# Editing a minibinder against a bacterial methyltransferase-type DNA-binding domain

The target was a bacterial protein containing the DNA-binding domain found in methylated-DNA-[protein]-cysteine S-methyltransferases.

Target sequence: MASGLAATEERERRRQRIYATICDVPPGSVASYGQIAEIAGIPRGARQVGRALRELPQGHDVPWHRIVTASGHLAFAVDSKPWRRQVDKLAAEEVVLTHGRVNMALYRWQPDLDELLWKPSAAWD

Starting binder, 91 residues: SEERKERLRRIIEITDAILEILERSEGKDMKEVIEELTRLIEKYAKNMDPEILFRMKQVLKLLPFYPPEERRFRLFRLLKRFKERVEKMAQ

Modelled complex:
């Protein structure tokens, strides 16, 4: 009972870290599933990021549209309803697709490494 | 306290070791340099604050998401600033 509860809580903590990390991606930038996993501290966790996105509840504010594959593809069939929705959301943030892909060299999120290294820690006290 | 000063001194020590590798790595493949730095960080694992080691590893894992031509320069500049700030704290 206690170990099953602890596993459930850890899974939820990982999920919340994923959502928080995705929310850090600013408008006009994109991140890959693997990039989100690395920042969230989940090694080789791209599948977990994809699962977390599929599990988003109705009415959420998580900017899922900013998450693409490493090559810049959207995870939906081209011209499907969700594909068009993602394209429209990206276009509203001036992120345009070229030949069906987001240009990752132009739009990939580059998080602040100084902030990562200097965030609060007992090591400084 | 003496414990805090020693902790900060060890952080400065590993940072200097990383900077030395970076200085002699000019022209080398940054993938190979990152692998060498990762091995160095692991050598310090027993004698270092584990949270700071984890953050240093995270920086190395995130570096490949930057343009290749910026990676060495970004890491060098980041660590020079980091060292200077930790040195001020250790005084």
């Amino acid at each position: 009972m206690a170990s099953g509860l602890a596993a459930t809580e850890e899974r939820e903590r990982r999920r919340q870290r994923i959502y928080a990390t995705i929310c850090d991606v600013p408008p006009g930038s994109v991140a890959s599933y693997g990039q989100i996993a690395e920042i969230a501290g989940i090694p080789r966790g791209a599948r977990q990021v994809g699962r977390a996105l599929r599990e988003l509840p109705q009415g959420h504010d998580v900017p899922w549209h900013r998450i693409v594959t490493a090559s810049g593809h959207l995870a939906f069939a081209v011209d499907s309803k969700p594909w068009r929705r993602q394209v429209d959301k990206l276009a509203a943030e001036e992120v345009v697709l070229t030949h069906g892909r987001v240009n990752m060299a132009l739009y990939r999120w580059q998080p602040d490494l100084d902030e990562l290294l200097w965030k609060p820690s007992a090591a400084w006290d | 306290s003496e414990e805090r000063k020693e902790r900060l001194r060890r952080i400065i020590e590993i940072t200097d070791a990383i900077l030395e590798i970076l200085e002699r790595s000019e022209g080398k493949d940054m993938k190979e340099v990152i692998e060498e730095l990762t091995r160095l960080i692991e050598k310090y694992a027993k004698n270092m604050d584990p949270e700071i080691l984890f953050r240093m590893k995270q920086v190395l894992k995130l570096l490949p998401f930057y343009p290749p031509e910026e990676r060495r320069f970004r890491l060098f500049r980041l660590l020079k600033r980091f060292k200077e700030r930790v040195e001020k704290m250790a005084q």

The site lay mainly along the target's C-terminal stretch, where hydrophobic Leu113, Leu116, Leu117, Trp118 and Trp124 sat among polar residues such as Gln110, Asp114 and Ser121. A target helix bearing Gln35, Glu38 and Ile39 adjoined it. All structures and binding effects here were computed, not measured.

## Asp49 to Ile, Leu62 to Met

Changing binder Asp49 to Ile and Leu62 to Met lowered computed binding. Loop residue Asp49 had rested against target Ala123, and Leu62, on helix 3, against target Ile39 and Leu113. The variant had no reliable placement, leaving the cause open, and the starting design was kept.

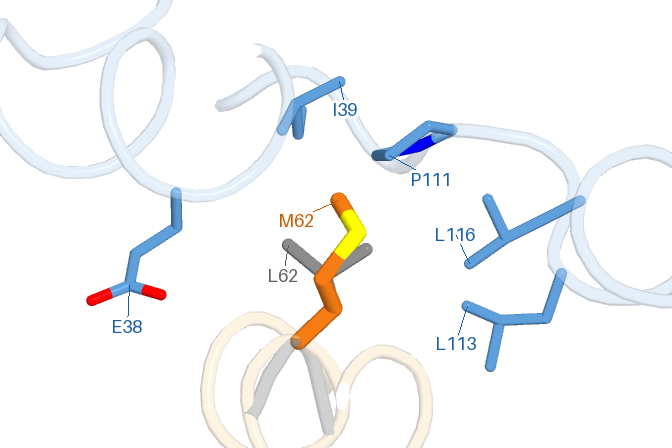
Binder Leu62 to Met, overlaid on the earlier pose near target Ile39 and Leu113, with the old side chain gray, the new orange and target residues blue. Throughout, dashed lines are the polar contacts of just the one model drawn; only those that persist from model to model count as bonds in the text.

## Arg55 to Tyr, Leu63 to Ile, Arg81 to Tyr, Arg85 to Tyr

Taking binder Arg55, Arg81 and Arg85 to Tyr, with Leu63 to Ile, decreased predicted affinity sharply. Arg55 had hydrogen-bonded to the target backbone, Arg81 had paired with target Asp114, and Arg85 had lain against target Trp118; Leu63 only grazed the target. Tyrosine cannot form a salt bridge, a plausible cost at position 81, though no dependable pose confirmed it.

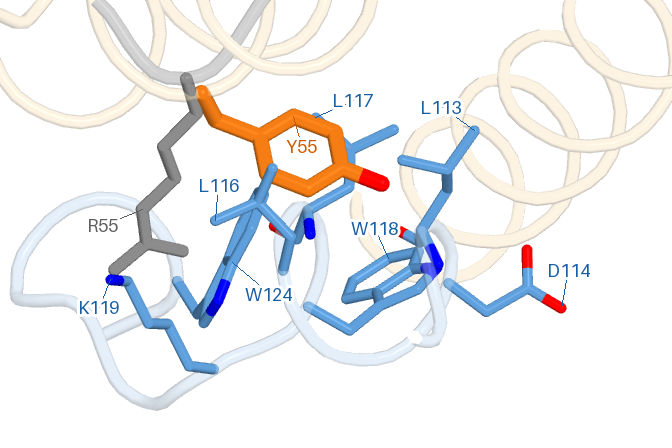
Binder Arg55 to Tyr, overlaid on the earlier pose near target Leu117 and Lys119.

## Gln58 to Ile, Arg85 to Val

The design with Gln58 to Ile and Arg85 to Val ranked lower. Binder Gln58 had touched target Leu116 and hydrogen-bonded to the backbone of target Ile39. The new contacts were uncertain, but a short valine may have covered target Trp118 less well than arginine.

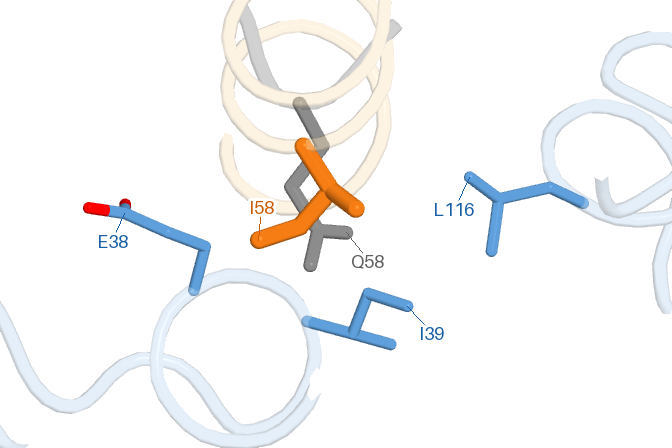
Binder Gln58 to Ile beside target Glu38, Ile39 and Leu116.

## Arg55 to Asn, Met89 to Leu

Binder edits Arg55 to Asn and Met89 to Leu were together predicted to be harmful. Arg55 had reached the backbone of target Leu117, Lys119 and Pro120, while Met89, on helix 4, met target Trp118 and Trp124. Without a trustworthy pose, neither edit could be singled out.

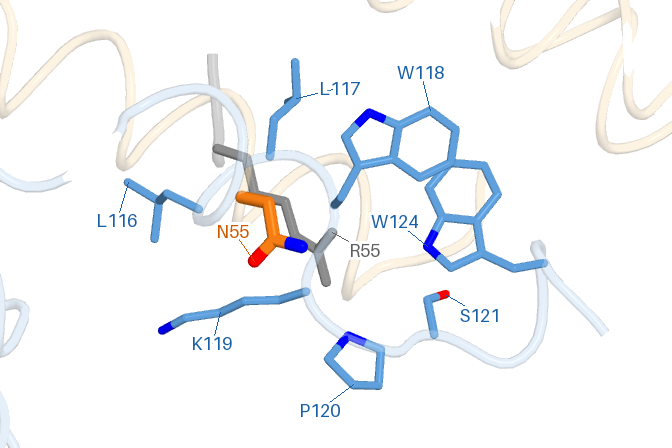
Binder Arg55 to Asn near target Leu117, Lys119 and Pro120.

## Gln58 to Trp, Tyr66 to Phe, Arg74 to Tyr, Arg85 to Ile

A weaker binder was expected from Gln58 to Trp, Tyr66 to Phe, Arg74 to Tyr and Arg85 to Ile. Binder Tyr66, in a loop, had hydrogen-bonded to the backbone of target Pro111, and Arg74 had brushed target Gln110. Losing the Tyr66 hydroxyl may have mattered, as may shortening residue 85 again, but the complex was too uncertain to tell.

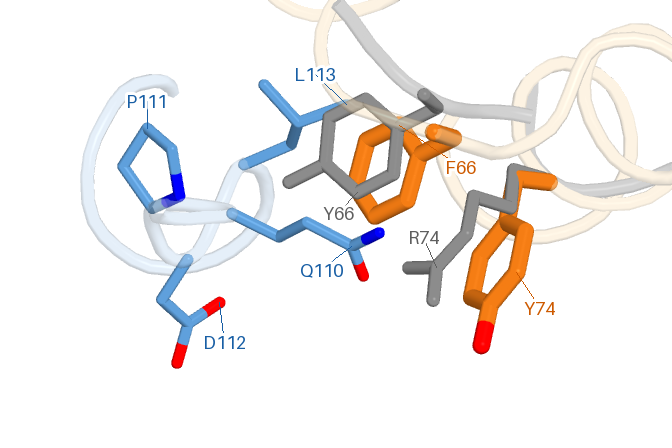
Binder Tyr66 to Phe and Arg74 to Tyr, overlaid on the earlier pose near target Gln110 and Pro111.

## Gln58 to Trp, Leu63 to Phe

With binder Gln58 to Trp and Leu63 to Phe, computed binding went down, so the start remained the best design so far. Both edits put large rings on helix 3, where Gln58 had met target Leu116 and Leu63 had skimmed target Leu113. Crowding was possible, although no firm pose showed it.

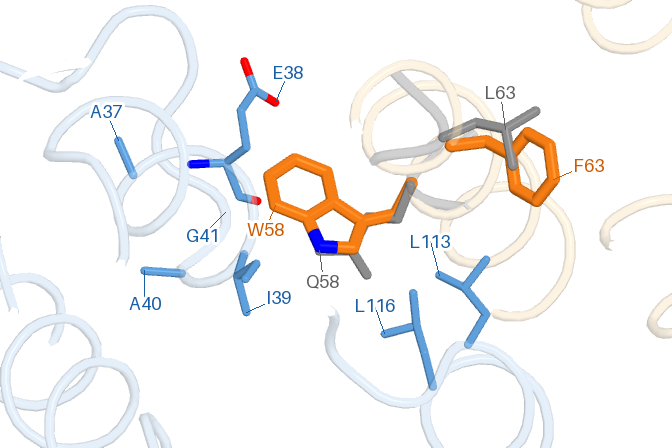
Binder Gln58 to Trp and Leu63 to Phe, overlaid on the earlier pose near target Ile39, Leu113 and Leu116.

## Arg24 to Lys, Phe54 to Arg, Gln58 to Ile, Lys61 to Ser

Combining binder Arg24 to Lys, Phe54 to Arg, Gln58 to Ile and Lys61 to Ser increased predicted affinity, and all four were carried forward. Ile58 gave up glutamine's hydrogen bond but nestled against target Ile39, Gly41 and Leu116. Ser61 hydrogen-bonded to target Glu38, which lysine had scarcely reached, while residue 24 made no lasting contact. The gains may have outweighed binder Arg54 approaching the like-charged target Arg17 and binder Glu51 losing its bond to target Ser121.

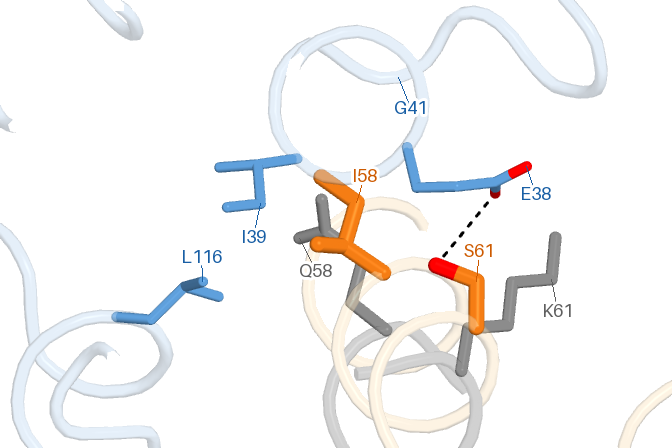
Binder Gln58 to Ile and Lys61 to Ser beside target Glu38, Ile39, Gly41 and Leu116.

## Arg55 to Asn, Met56 to Leu

Adding binder Arg55 to Asn and Met56 to Leu was predicted to be helpful, and both were kept. Asn55 retained arginine's backbone bond to target Leu117 while losing the others, and Leu56 settled against that same leucine, which methionine had only grazed. Elsewhere, binder Ile11 met target Trp124 and binder Asp49 bonded to target Ser121. Since Asn55 had also appeared in a lower-ranking design, the accompanying edits probably made the difference.

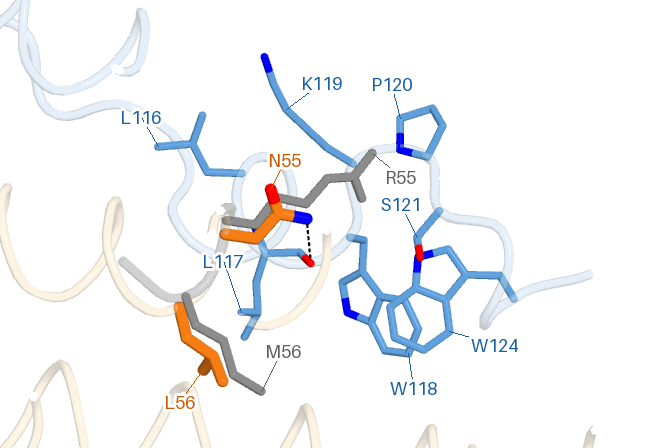
Binder Arg55 to Asn and Met56 to Leu near target Leu117, Lys119 and Pro120.

## Ile52 to Met, Leu78 to Lys

After binder Ile52 to Met and Leu78 to Lys, computed binding went down steeply. Ile52 had contacted target Ser121, Ala123 and Trp124, and Leu78, on helix 4, target Leu113, Asp114 and Leu117. No reliable pose emerged, but burying a charge between leucines would be costly even with an aspartate nearby.

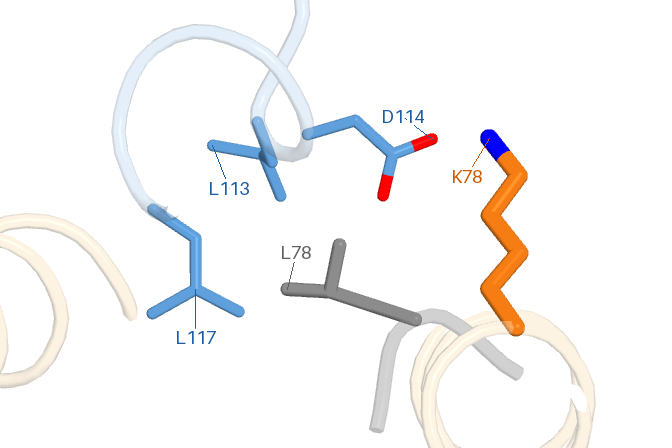
Binder Leu78 to Lys, overlaid on the earlier pose near target Leu113, Asp114 and Leu117.

## Ile52 to Val, Asn55 to Glu

The design carrying Ile52 to Val and Asn55 to Glu ranked far lower. Valine offered less surface to target Trp124, and glutamate, unlike asparagine or arginine, could not donate a hydrogen bond to the backbone of target Leu117. Both explanations were inferences, since the binder's position was unresolved.

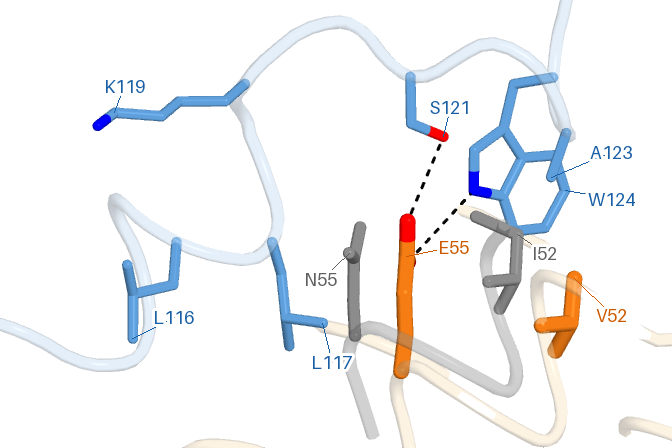
Binder Asn55 to Glu and Ile52 to Val near target Leu117, Ala123 and Trp124.

## Leu56 to Ile, Tyr66 to Arg, Pro67 to Glu, Arg74 to His

Binder Leu56 to Ile, Tyr66 to Arg, Pro67 to Glu and Arg74 to His greatly decreased predicted affinity. Leu56 had touched target Leu117 and Tyr66 had lain across target Gln110 and Leu113, whereas the other two made little contact. Removing the tyrosine ring was one suspect, with no convincing pose to check it against.

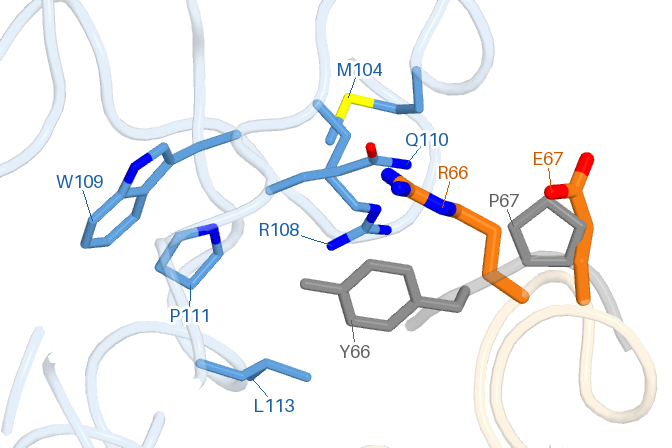
Binder Tyr66 to Arg and Pro67 to Glu, overlaid on the earlier pose near target Arg108, Gln110 and Leu113.

## Asp49 to Asn, Leu78 to Lys

Pairing binder Asp49 to Asn with Leu78 to Lys was predicted to be very harmful. Asp49 had bonded to target Ser121, as asparagine could in principle also do. The new contacts were unknown, but a second large drop with Lys78 suggested that the patch at target Leu113 and Leu117 tolerated lysine poorly.

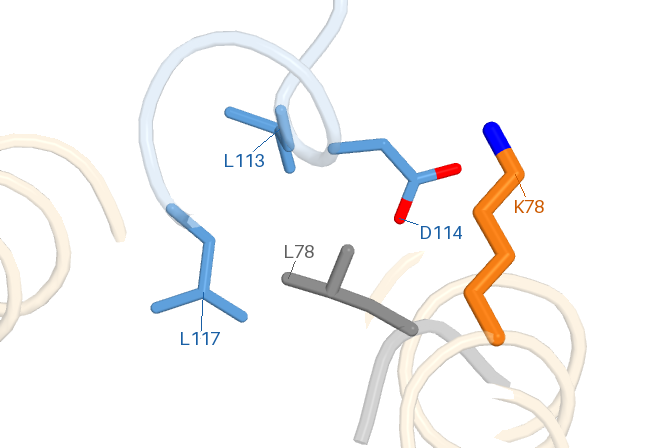
Binder Leu78 to Lys, superimposed on the earlier pose beside target Leu113, Asp114 and Leu117.

## Arg7 to Lys, Ser61 to Lys

With Arg7 to Lys and Ser61 to Lys, the design was expected to be a much weaker binder. On binder helix 1, Lys7 lost arginine's hydrogen bond to the backbone of target Ala122. Lys61 replaced serine's hydrogen bond to target Glu38 with a salt bridge, which may have been worth little if exposed to water. These contacts did not fully explain so large a drop.

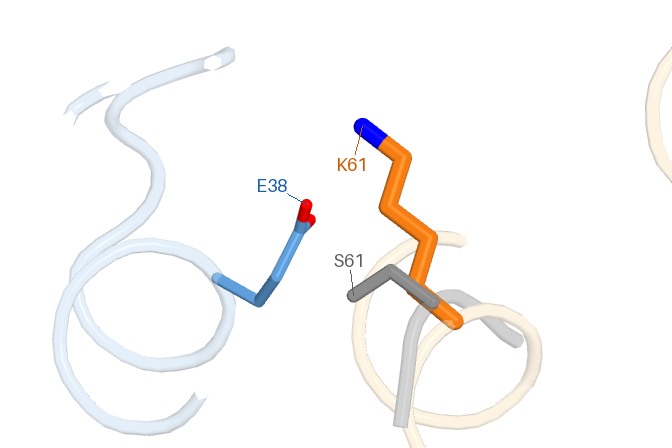
Binder Ser61 to Lys beside target Glu38.

## Asp49 to Val, Met89 to Ile

Binder Asp49 to Val and Met89 to Ile were predicted to be harmless, but brought no clear gain and were not kept. Val49 still touched target Ala123, and Ile89 still met target Trp118 and Trp124. Hydrogen bonds to target Ser121, Asp125 and Pro111 disappeared, suggesting that they were dispensable here, including the one from binder Tyr66.

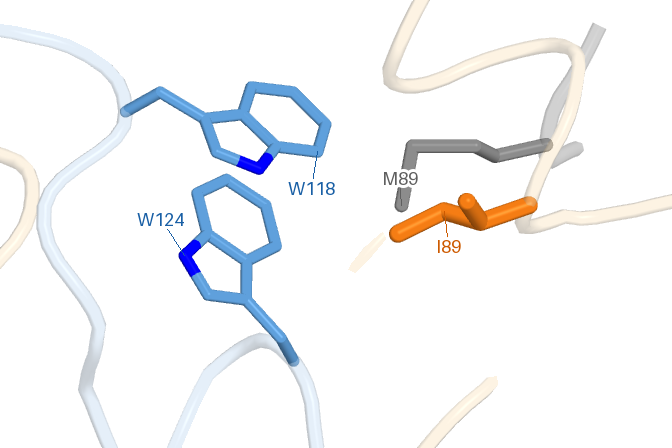
Binder Met89 to Ile beside target Trp118 and Trp124.

## Leu78 to Ala, Val86 to Ile

On changing binder Leu78 to Ala and Val86 to Ile, computed binding went up markedly, giving a new best design so far. Ala78 left target Leu117 but stayed against Leu113 and Asp114, while the larger Ile86 kept valine's contacts with target Trp118 and Trp124. Binder Val59 now reached target Leu113, Arg74 hydrogen-bonded to target Gln110, and Arg81 pressed against target Asp114, although some contacts with target Ser121 and Trp124 lapsed. Alanine may have let helix 4 sit closer, but neither edit was tested alone.

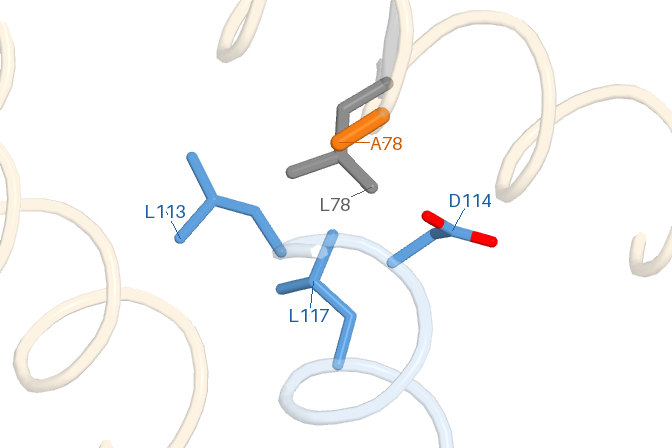
Binder Leu78 to Ala beside target Leu113, Asp114 and Leu117.

## Glu6 to Arg, Thr15 to Ile

Binder Glu6 to Arg and Thr15 to Ile left predicted affinity about the same and were not retained. Neither helix 1 position made lasting contact with the target before or after, which probably explained the result.

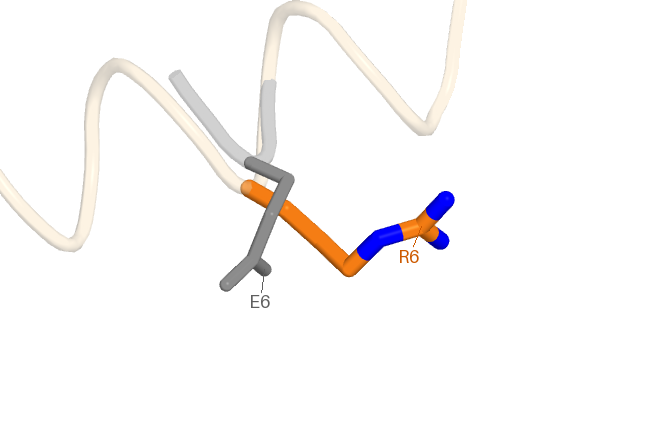
Binder Glu6 to Arg, with no target residue close enough to be drawn.

## The resulting design

The overall best design carried Arg24 to Lys, Phe54 to Arg, Arg55 to Asn, Met56 to Leu, Gln58 to Ile, Lys61 to Ser, Leu78 to Ala and Val86 to Ile. It ranked far higher than the start, with a confidently predicted interface.

Final sequence: SEERKERLRRIIEITDAILEILEKSEGKDMKEVIEELTRLIEKYAKNMDPEILRNLKIVLSLLPFYPPEERRFRLFRALKRFKERIEKMAQ

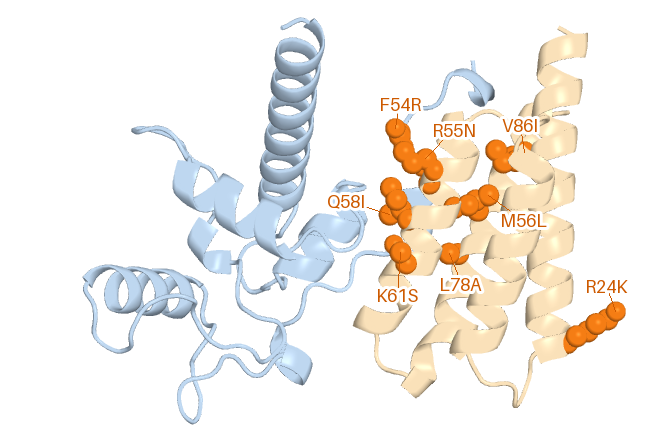
The final complex, with the target pale blue, the binder pale orange and side chains that differ from the start as orange spheres.

## What this target wants from a binder

The predictions favored hydrophobic cover for the target's C-terminal stretch. Binder Ile52, Phe82, Ile86 and Met89 gathered around the target's Trp118 and Trp124 pair, with the long Arg85 alongside, while binder Leu56, Val59 and a small Ala78 covered the patch at target Leu113 and Leu117. Binder Leu62 and Phe65 met the adjoining target helix, and aromatic Tyr66 lay on target Gln110 and Leu113. The favored polar pairs joined binder Arg81 to target Asp114, Arg74 to target Gln110, and a short Ser61 to target Glu38.

The predictions disfavored binders with lysine at 78, tryptophan at 58, tyrosine or glutamate at 55, lysines at both 7 and 61, or replacements for Ile52, Tyr66 or Arg85. Because edits always came in groups, each preference remained an inference.